A tryptophan in a loop is the most distinctive residue of this site on the target, a thermonuclease family protein from Akkermansia. The rest of the site lies mostly on strands, where isoleucine and leucine mix with polar and charged side chains. All structures are computed, and every effect described here reflects how a model judges the predicted interface, not a measurement.

Target sequence: MRLLLLFLLGMGVTYAETLRGIVINVVDGDTVILLEKGPEGKRTHRVQLKGIDAPEYGQAGGEEAKAYLEKLVWGETVTVQYAGVDQYGRILGLVLCGASRVNDEMVKEGWAWRYKYSTSKKLAAYESEAKAGKKGLWAEPYPISPWEWRDRKRGKEKSGSF

Starting sequence of the 71-residue minibinder: SEEDEIEDLLWYLRLLKRERDRAKRRYGADAPDAPVVVPLPGHPLTYTLAEADASIEKLEREIEKKRRRLQ

A model of the two together, with the target as the first chain:
């Protein structure tokens, strides 16, 4: 059993689970709330778009990235492919809306970075193309990445008495 | 289906309206920065009253759009 699971992971099968629900809320440019109907009633799920990182609430470009994701999925039924939940109970997944890979669309249109530790060559190419086309966030010459924003905010909070 | 989507959005709309109305009673209707806490399991959402009103309006428009597609 352990060997079969490692073999499946080694073949890139990292999303053995599927969730289908309607997007009732878009939290920010990479996080949505899904409503799923199950046999025991309605459930809500917090779903983060795997492989991308969008500007935070309060960060420059955050409201625009959120609005773009709303345009793509809000009030629509989506399918989420995922492998499990993170330490906070969040689903990290690939969000499909019709024929669209929503994660990819956010990067293609310049409303999210490829996640800092992602090794996806496809997302790297989409990001490069969005930069070259000055799409979305890339219309500004030096947009601050979400991970740098978080680092500055964290450092500011720790050194705020200095 | 579209009918199922409408039902689910109406469920959320009723929940959001209930919490917005509670906030209006607690803080007054003319308090745009007052908090509206929507108690989703494990993921409570907090709006300002102004944001809750705007979200309700957007939800109502989306539901109506979906209803028209059914006709």
């Amino acid at each position: 059993m352990r060997l079969l699971l490692l073999f499946l992971l080694g073949m890139g099968v990292t999303y053995a689970e599927t969730l289908r629900g309607i997007v009732i809320n878009v939290v920010d440019g990479d996080t949505v709330i899904l409503l799923e109907k199950g046999p025991e009633g309605k459930r809500t799920h917090r779903v983060q778009l795997k492989g991308i990182d969008a500007p935070e609430y309060g960060q420059a470009g955050g409201e625009e990235a959120k609005a773009y994701l709303e345009k793509l999925v809000w009030g629509e039924t989506v399918t989420v492919q995922y492998a499990g939940v993170d330490q906070y109970g969040r689903i990290l997944g690939l969000v499909l809306c019709g024929a669209s890979r929503v994660n990819d669309e956010m990067v293609k249109e310049g409303w999210a970075w490829r996640y800092k530790y992602s090794t996806s060559k496809k997302l790297a190419a989409y990001e490069s193309e969005a930069k070259a086309g000055k799409k979305g966030l890339w219309a500004e010459p030096y947009p601050i990445s979400p991970w740098e924003w978080r680092d500055r905010k964290r450092g500011k909070e720790k050194s705020g008495s200095f | 289906s579209e009918e199922d989507e409408i039902e689910d959005l109406l469920w959320y709309l009723r929940l959001l309206k209930r919490e917005r109305d509670r906030a209006k009673r607690r803080y007054g209707a003319d308090a745009p920065d007052a908090p509206v806490v929507v108690p989703l399991p494990g993921h409570p959402l907090t709006y300002t009253l102004a944001e809750a009103d705007a979200s309700i309006e957007k939800l109502e428009r989306e539901i109506e759009k979906k209803r028209r597609r059914l006709q």

At the start, the binder's first helix lies against target Ile22, Ile24 and Leu35. A loop and its second strand meet target Asn25, Ile33 and Thr44 to Arg46, and its second helix faces target Trp74, Gly75 and Glu76. Every swap is made in the binder, on the best design so far.

## Design 1: position 45

With valine in place of Leu45, the design ranks far higher than the start. In the binder's second strand, leucine rests against target Asn25 and Ile33, whereas valine meets Thr44. Binder Pro41 and His43 gain backbone-to-backbone hydrogen bonds with target Thr44, although the first helix loses some contacts. The shorter, β-branched side chain suits a strand and may let the neighbouring loop settle against the target. Val45 is carried forward.

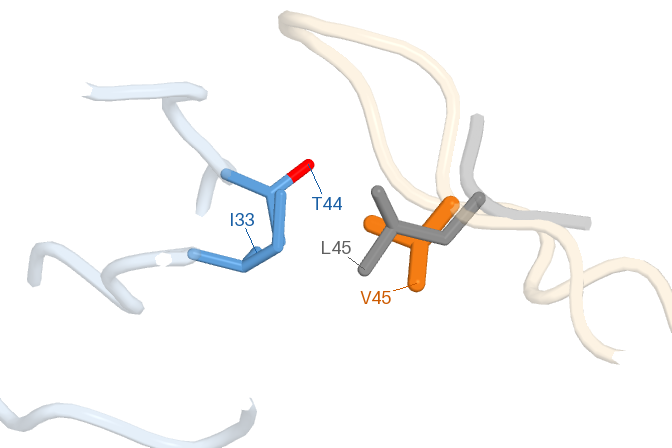
Valine in place of Leu45 near target Ile33 and Thr44, with the old binder laid onto the new pose; the old side chain is gray, the new one orange and target residues blue. Here and below, any dashes link polar atoms that lie close in one sampled model; a bond that most other predictions lack is treated as absent in the text.

## Design 2: positions 42 and 58

Leucines in place of Gly42 and Lys58 rank far lower than the best design so far. In the second helix, binder Leu58 still touches target Trp74 but cannot make lysine's salt bridge to Glu70. In the loop, glycine's faint contact with target Arg43 and Thr44 disappears, as do the backbone pairings on either side. Lost charge or a loop that needs glycine's flexibility could each be responsible.

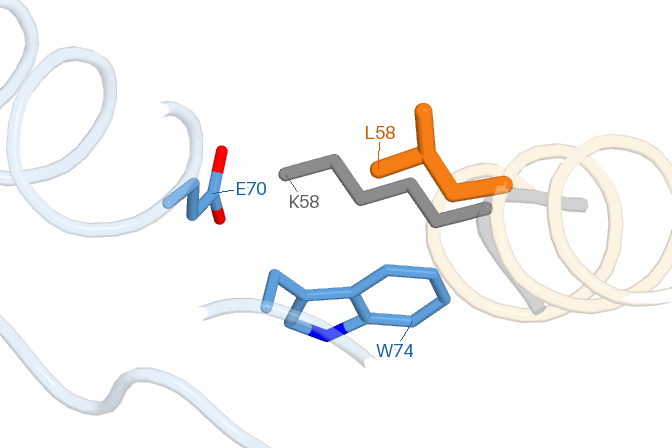
Leucine in place of Lys58, with target Glu70 and Trp74.

## Design 3: position 58

Arginine in place of Lys58 ranks higher. Like lysine, it lies against target Trp74 and forms a salt bridge with Glu70, and it also presses against that glutamate. An unfavourable approach of binder Glu62 to target Glu76 disappears. The long side chain and flat, charged tip plausibly suit an aromatic ring beside an acid. Arg58 is retained.

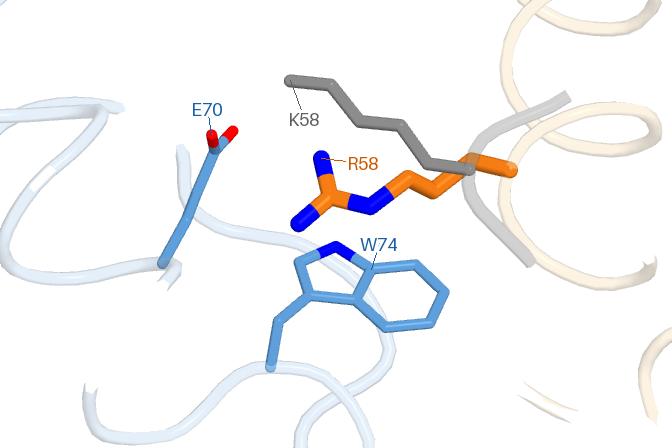
Arginine in place of Lys58, with target Glu70 and Trp74.

## Design 4: positions 11 and 43

Alanine in place of Trp11, with glutamine in place of His43, ranks far lower. Tryptophan in the binder's first helix covers target Leu35 and Lys42, while alanine only grazes Lys42. In the loop, glutamine keeps histidine's contacts and adds target Gly89 and a hydrogen bond to the Tyr88 backbone. Losing the large ring is a plausible cost, but this pair does not isolate it.

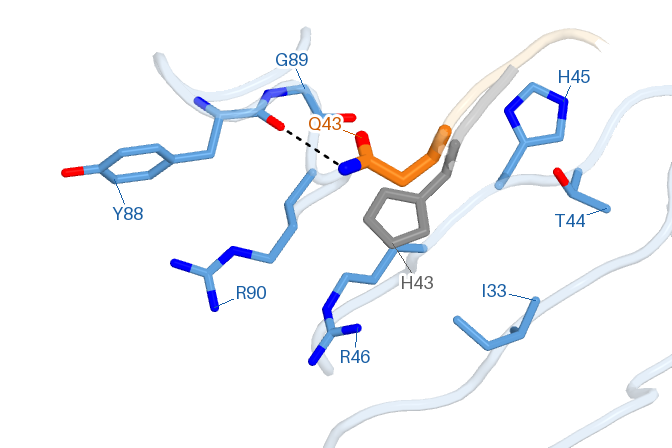
Glutamine in place of His43, with target Ile33, Thr44, Arg46, Tyr88 and nearby residues.

## Design 5: positions 8 and 66

The design ranks higher with leucine in place of Asp8 and arginine in place of Lys66. In the first helix, aspartate touches target Ile22 and pairs with Lys37. Leucine instead nestles among Leu35, Glu36, Lys37 and Lys42, whose long side chains offer nonpolar surface despite their charged tips.

In the second helix, arginine keeps the hydrogen bond to the target's Gly75 backbone and trades a salt bridge with Glu76 for a hydrogen bond to Thr77. Binder Glu5 also gains a salt bridge with target Arg20. Either swap may contribute, and both are carried forward.

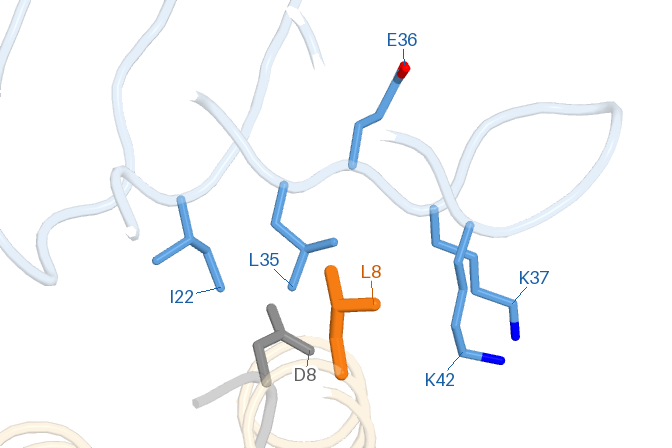
Leucine in place of Asp8, with target Ile22, Leu35, Glu36, Lys37 and Lys42.

## Design 6: position 4

Glutamate in place of Asp4 leaves the ranking about level. Neither acid holds a steady contact with the target from this early position in the first helix, so the extra length seems immaterial. Asp4 stays.

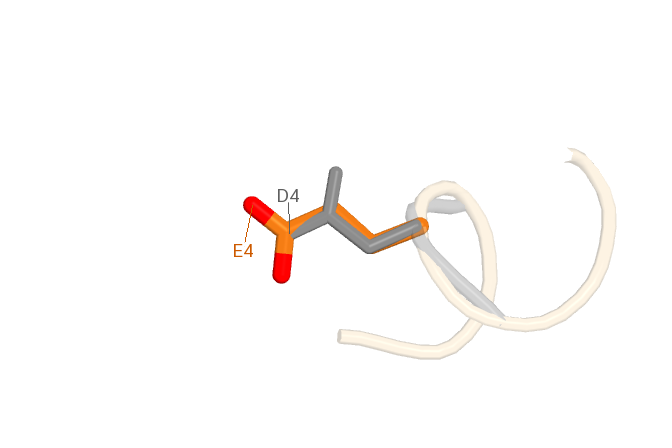
Glutamate in place of Asp4, with no target residue close enough to be drawn.

## Design 7: positions 4 and 43

Combining glutamate in place of Asp4 with glutamine in place of His43 gives a design that ranks lower. Position 4 again makes no steady contact. Binder Gln43 keeps the backbone hydrogen bond to target Thr44 and the contact with Arg46, but lacks histidine's contact with Ile33. Since Glu4 alone is neutral, glutamine is the likelier cause.

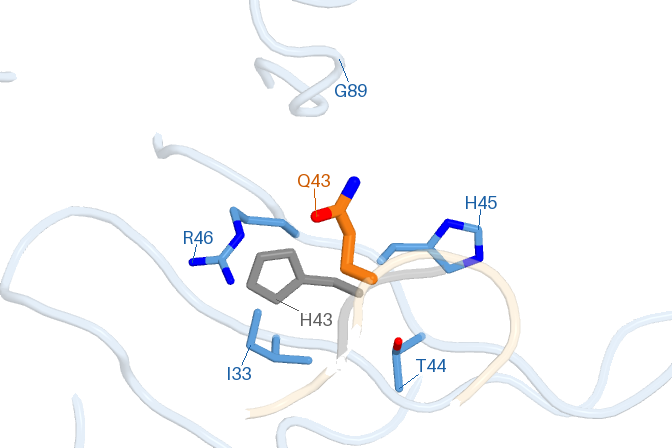
Glutamine in place of His43, with target Ile33, Thr44, His45, Arg46 and Gly89.

## Design 8: position 65

Arginine in place of Lys65 ranks about the same. From the second helix, lysine only brushes target Glu76, whereas arginine forms a salt bridge with it. Ion pairs at an interface's edge compete with water, which may explain why this one adds so little. Lys65 stays.

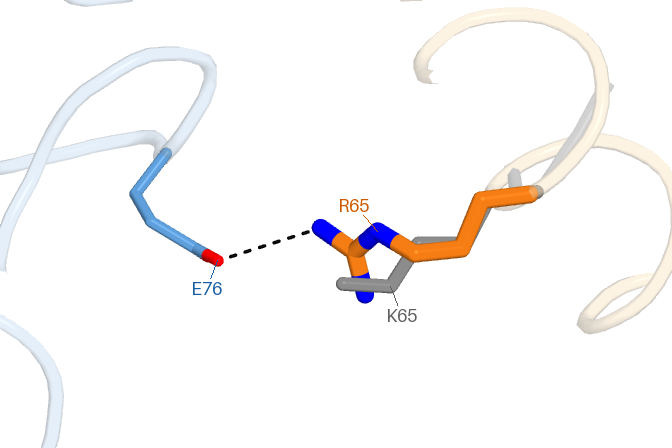
Arginine in place of Lys65, with target Glu76.

## Design 9: position 43

On its own, glutamine in place of His43 ranks lower. It gains a hydrogen bond to target Arg46 but loses the Ile33 contact and, here, the backbone hydrogen bond to Thr44. Glutamine's contacts vary across designs 4, 7 and 9, and all three rank lower, suggesting that histidine's compact ring fits better than a flexible amide.

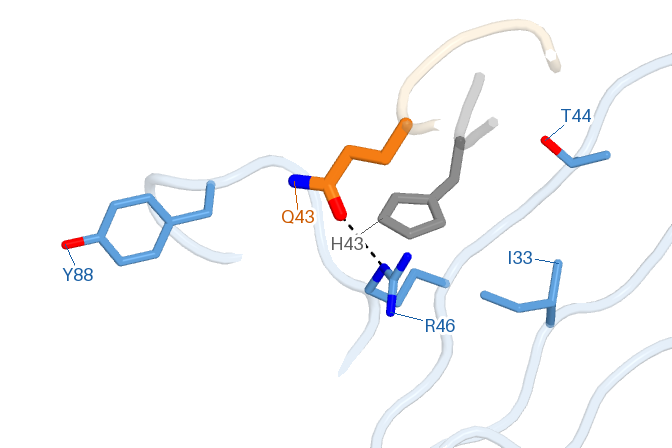
Glutamine in place of His43, with target Ile33, Thr44, Arg46 and Tyr88.

## Design 10: position 24

The ranking is essentially unchanged by alanine in place of Lys24. Neither side chain steadily contacts the target from this part of the binder's first helix, and alanine is generally well tolerated in helices. The swap is not kept.

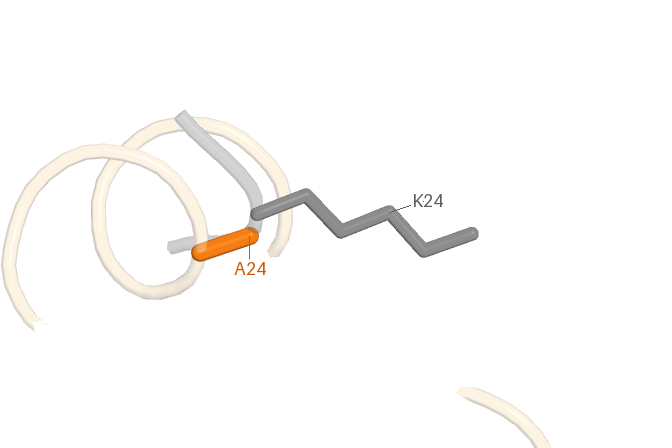
Alanine in place of Lys24, with no target residue close enough to be drawn.

## Design 11: positions 8 and 66

Asparagine in place of Leu8 and serine in place of Arg66 together rank far lower. Asparagine touches target Ile22, as aspartate does at this position, and gives up the patch formed by Leu35, Glu36, Lys37 and Lys42. Serine appears too short to reach target Gly75 or Thr77. The salt bridge from binder Glu5 to target Arg20 also goes. Both positions lose contacts, so the cost cannot be assigned to one.

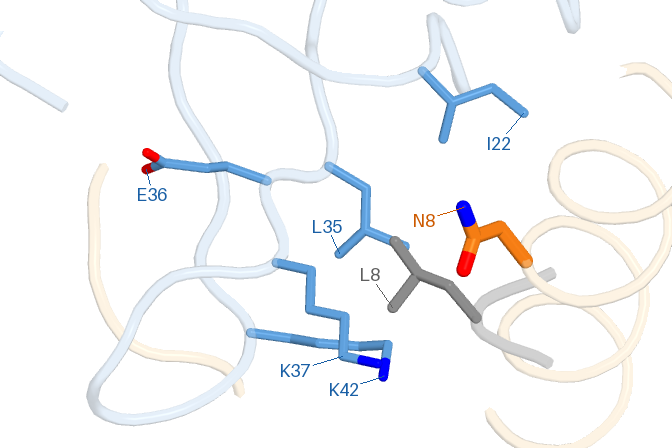
Asparagine in place of Leu8, with target Ile22, Leu35, Glu36, Lys37 and Lys42.

## Design 12: positions 5 and 66

With leucine in place of Glu5 and asparagine in place of Arg66, the design ranks far lower. In the first helix, leucine keeps the contact with target Ile22 but can form neither the salt bridge to Arg20 nor the hydrogen bond to Thr77. Asparagine, like serine, makes no steady contact. The pair thus removes the hydrogen bonds that both positions make to target Thr77, a likely part of the cost.

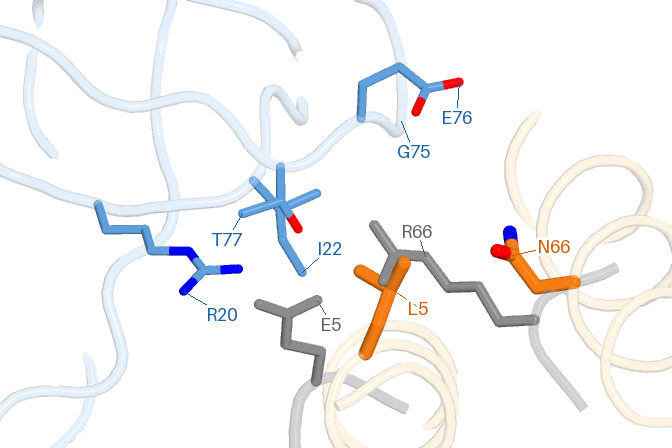
Leucine in place of Glu5 and asparagine in place of Arg66, with target Arg20, Ile22, Gly75, Glu76 and Thr77.

## Design 13: position 58

Tryptophan in place of Arg58 ranks lower. In the best design so far, arginine's steady contact is with target Trp74 alone, and the new ring extends this to Ile24 and Gly75. However, binder Leu59 loses target Trp74, and binder Glu5 loses target Arg20. The bulk may disturb neighbouring contacts, and, like leucine, tryptophan offers no positive charge near target Glu70.

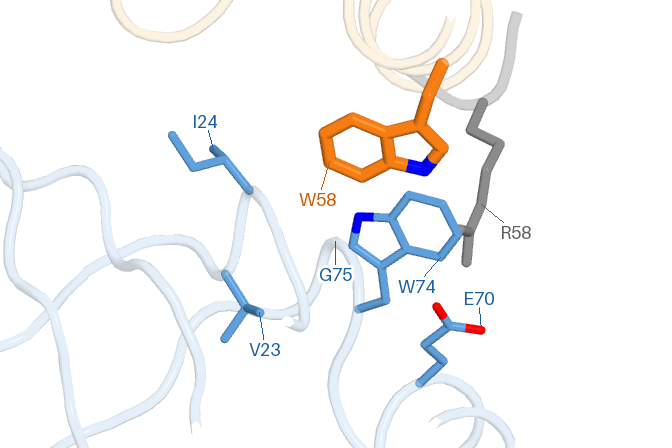
Tryptophan in place of Arg58, with target Val23, Ile24, Glu70, Trp74 and Gly75.

## Design 14: positions 55 and 65

Alanine in place of Ser55, with arginine in place of Lys65, ranks about level with the best design so far. In the second helix, serine has no steady contact and alanine only skims target Trp74. Arginine again pairs with target Glu76. As Arg65 alone is neutral, alanine appears to add little either, and neither is kept.

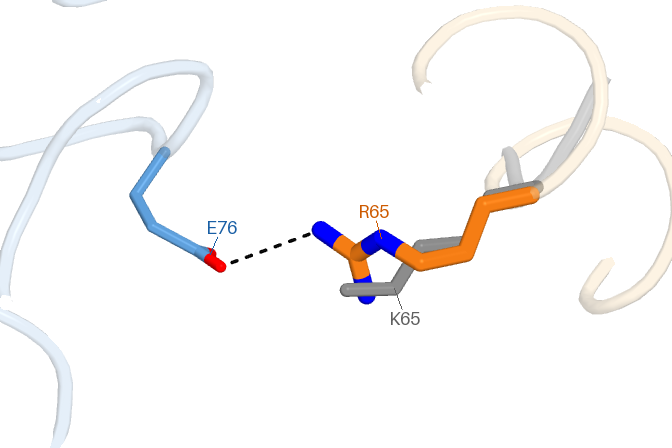
Arginine in place of Lys65, with target Glu76.

## Design 15: positions 9 and 62

The design ranks lower with methionine in place of Leu9 and aspartate in place of Glu62. Methionine preserves the first helix's contact with target Ile22 at this position, although binder Glu5 loses its own. In the second helix, glutamate lies against target Gly75, while the shorter aspartate only just reaches Trp74 and Gly75. Reduced reach or methionine's flexibility may matter, but neither is tested alone.

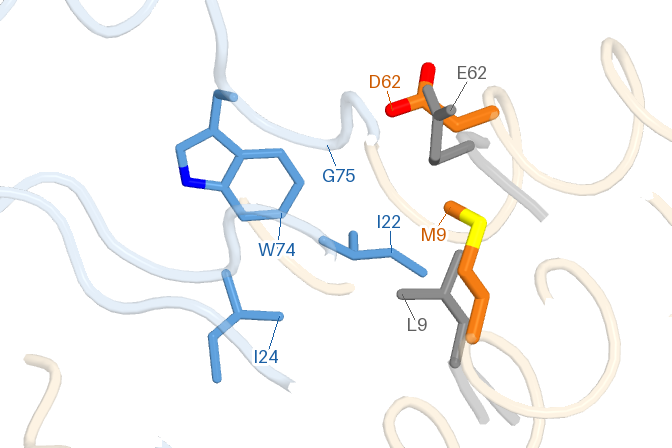
Methionine in place of Leu9 and aspartate in place of Glu62, with target Ile22, Ile24, Trp74 and Gly75.

## Design 16: position 47

Arginine in place of Tyr47 ranks far lower. From the second strand, tyrosine touches target Ile24 and Asn25 only lightly, and arginine gains a hydrogen bond to Asn25, so the local contacts do not explain the drop. Elsewhere, binder Pro41 and His43 lose their backbone hydrogen bonds to target Thr44, and binder Tyr12 loses target Leu35. Tyrosine may help hold the strand and loop in position.

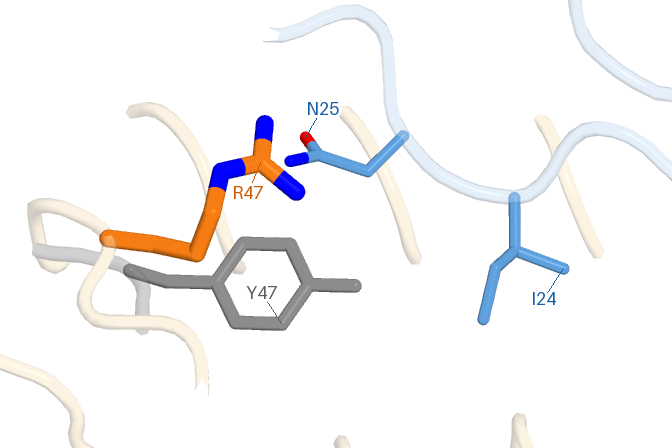
Arginine in place of Tyr47, with target Ile24 and Asn25.

## The final design

Design 5 is the best overall, carrying Leu8, Val45, Arg58 and Arg66. It ranks far higher than the start, and its interface is predicted with confidence.

Final sequence: SEEDEIELLLWYLRLLKRERDRAKRRYGADAPDAPVVVPLPGHPVTYTLAEADASIERLEREIEKRRRRLQ

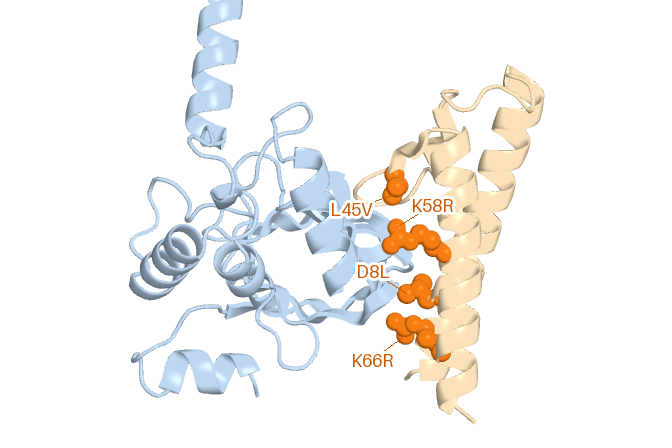
The final complex, with the target pale blue, the binder pale orange and the side chains that differ from the start as orange spheres.

## What the target wants from a binder

The predictions favor a first helix that covers target Ile22, Ile24, Leu35 and Lys42 with nonpolar and aromatic side chains, namely binder Leu8, Leu9, Trp11 and Tyr12. Beside them, Glu5 supplies an acid for target Arg20 and Thr77. In the second helix, they favor arginine at 58 and leucine at 59 against target Trp74, glutamate at 62 against Gly75, and a long hydrogen-bond donor such as arginine at 66. The preferences at 5, 8, 9, 11, 62 and 66 rest on paired swaps, and those at 12 and 59 on contacts alone.

The binder's loop appears to need its backbone hydrogen bonds to target Thr44, with histidine at 43, a compact valine at 45 and tyrosine at 47. The predictions argue against glutamine at 43, arginine at 47 and tryptophan at 58. Less certainly, they disfavor leucine at 42 or 58 and short polar residues at 8 and 66. The swaps tried at 4, 24, 55 and 65 make little difference, and an added salt bridge or hydrogen bond does not by itself raise the ranking.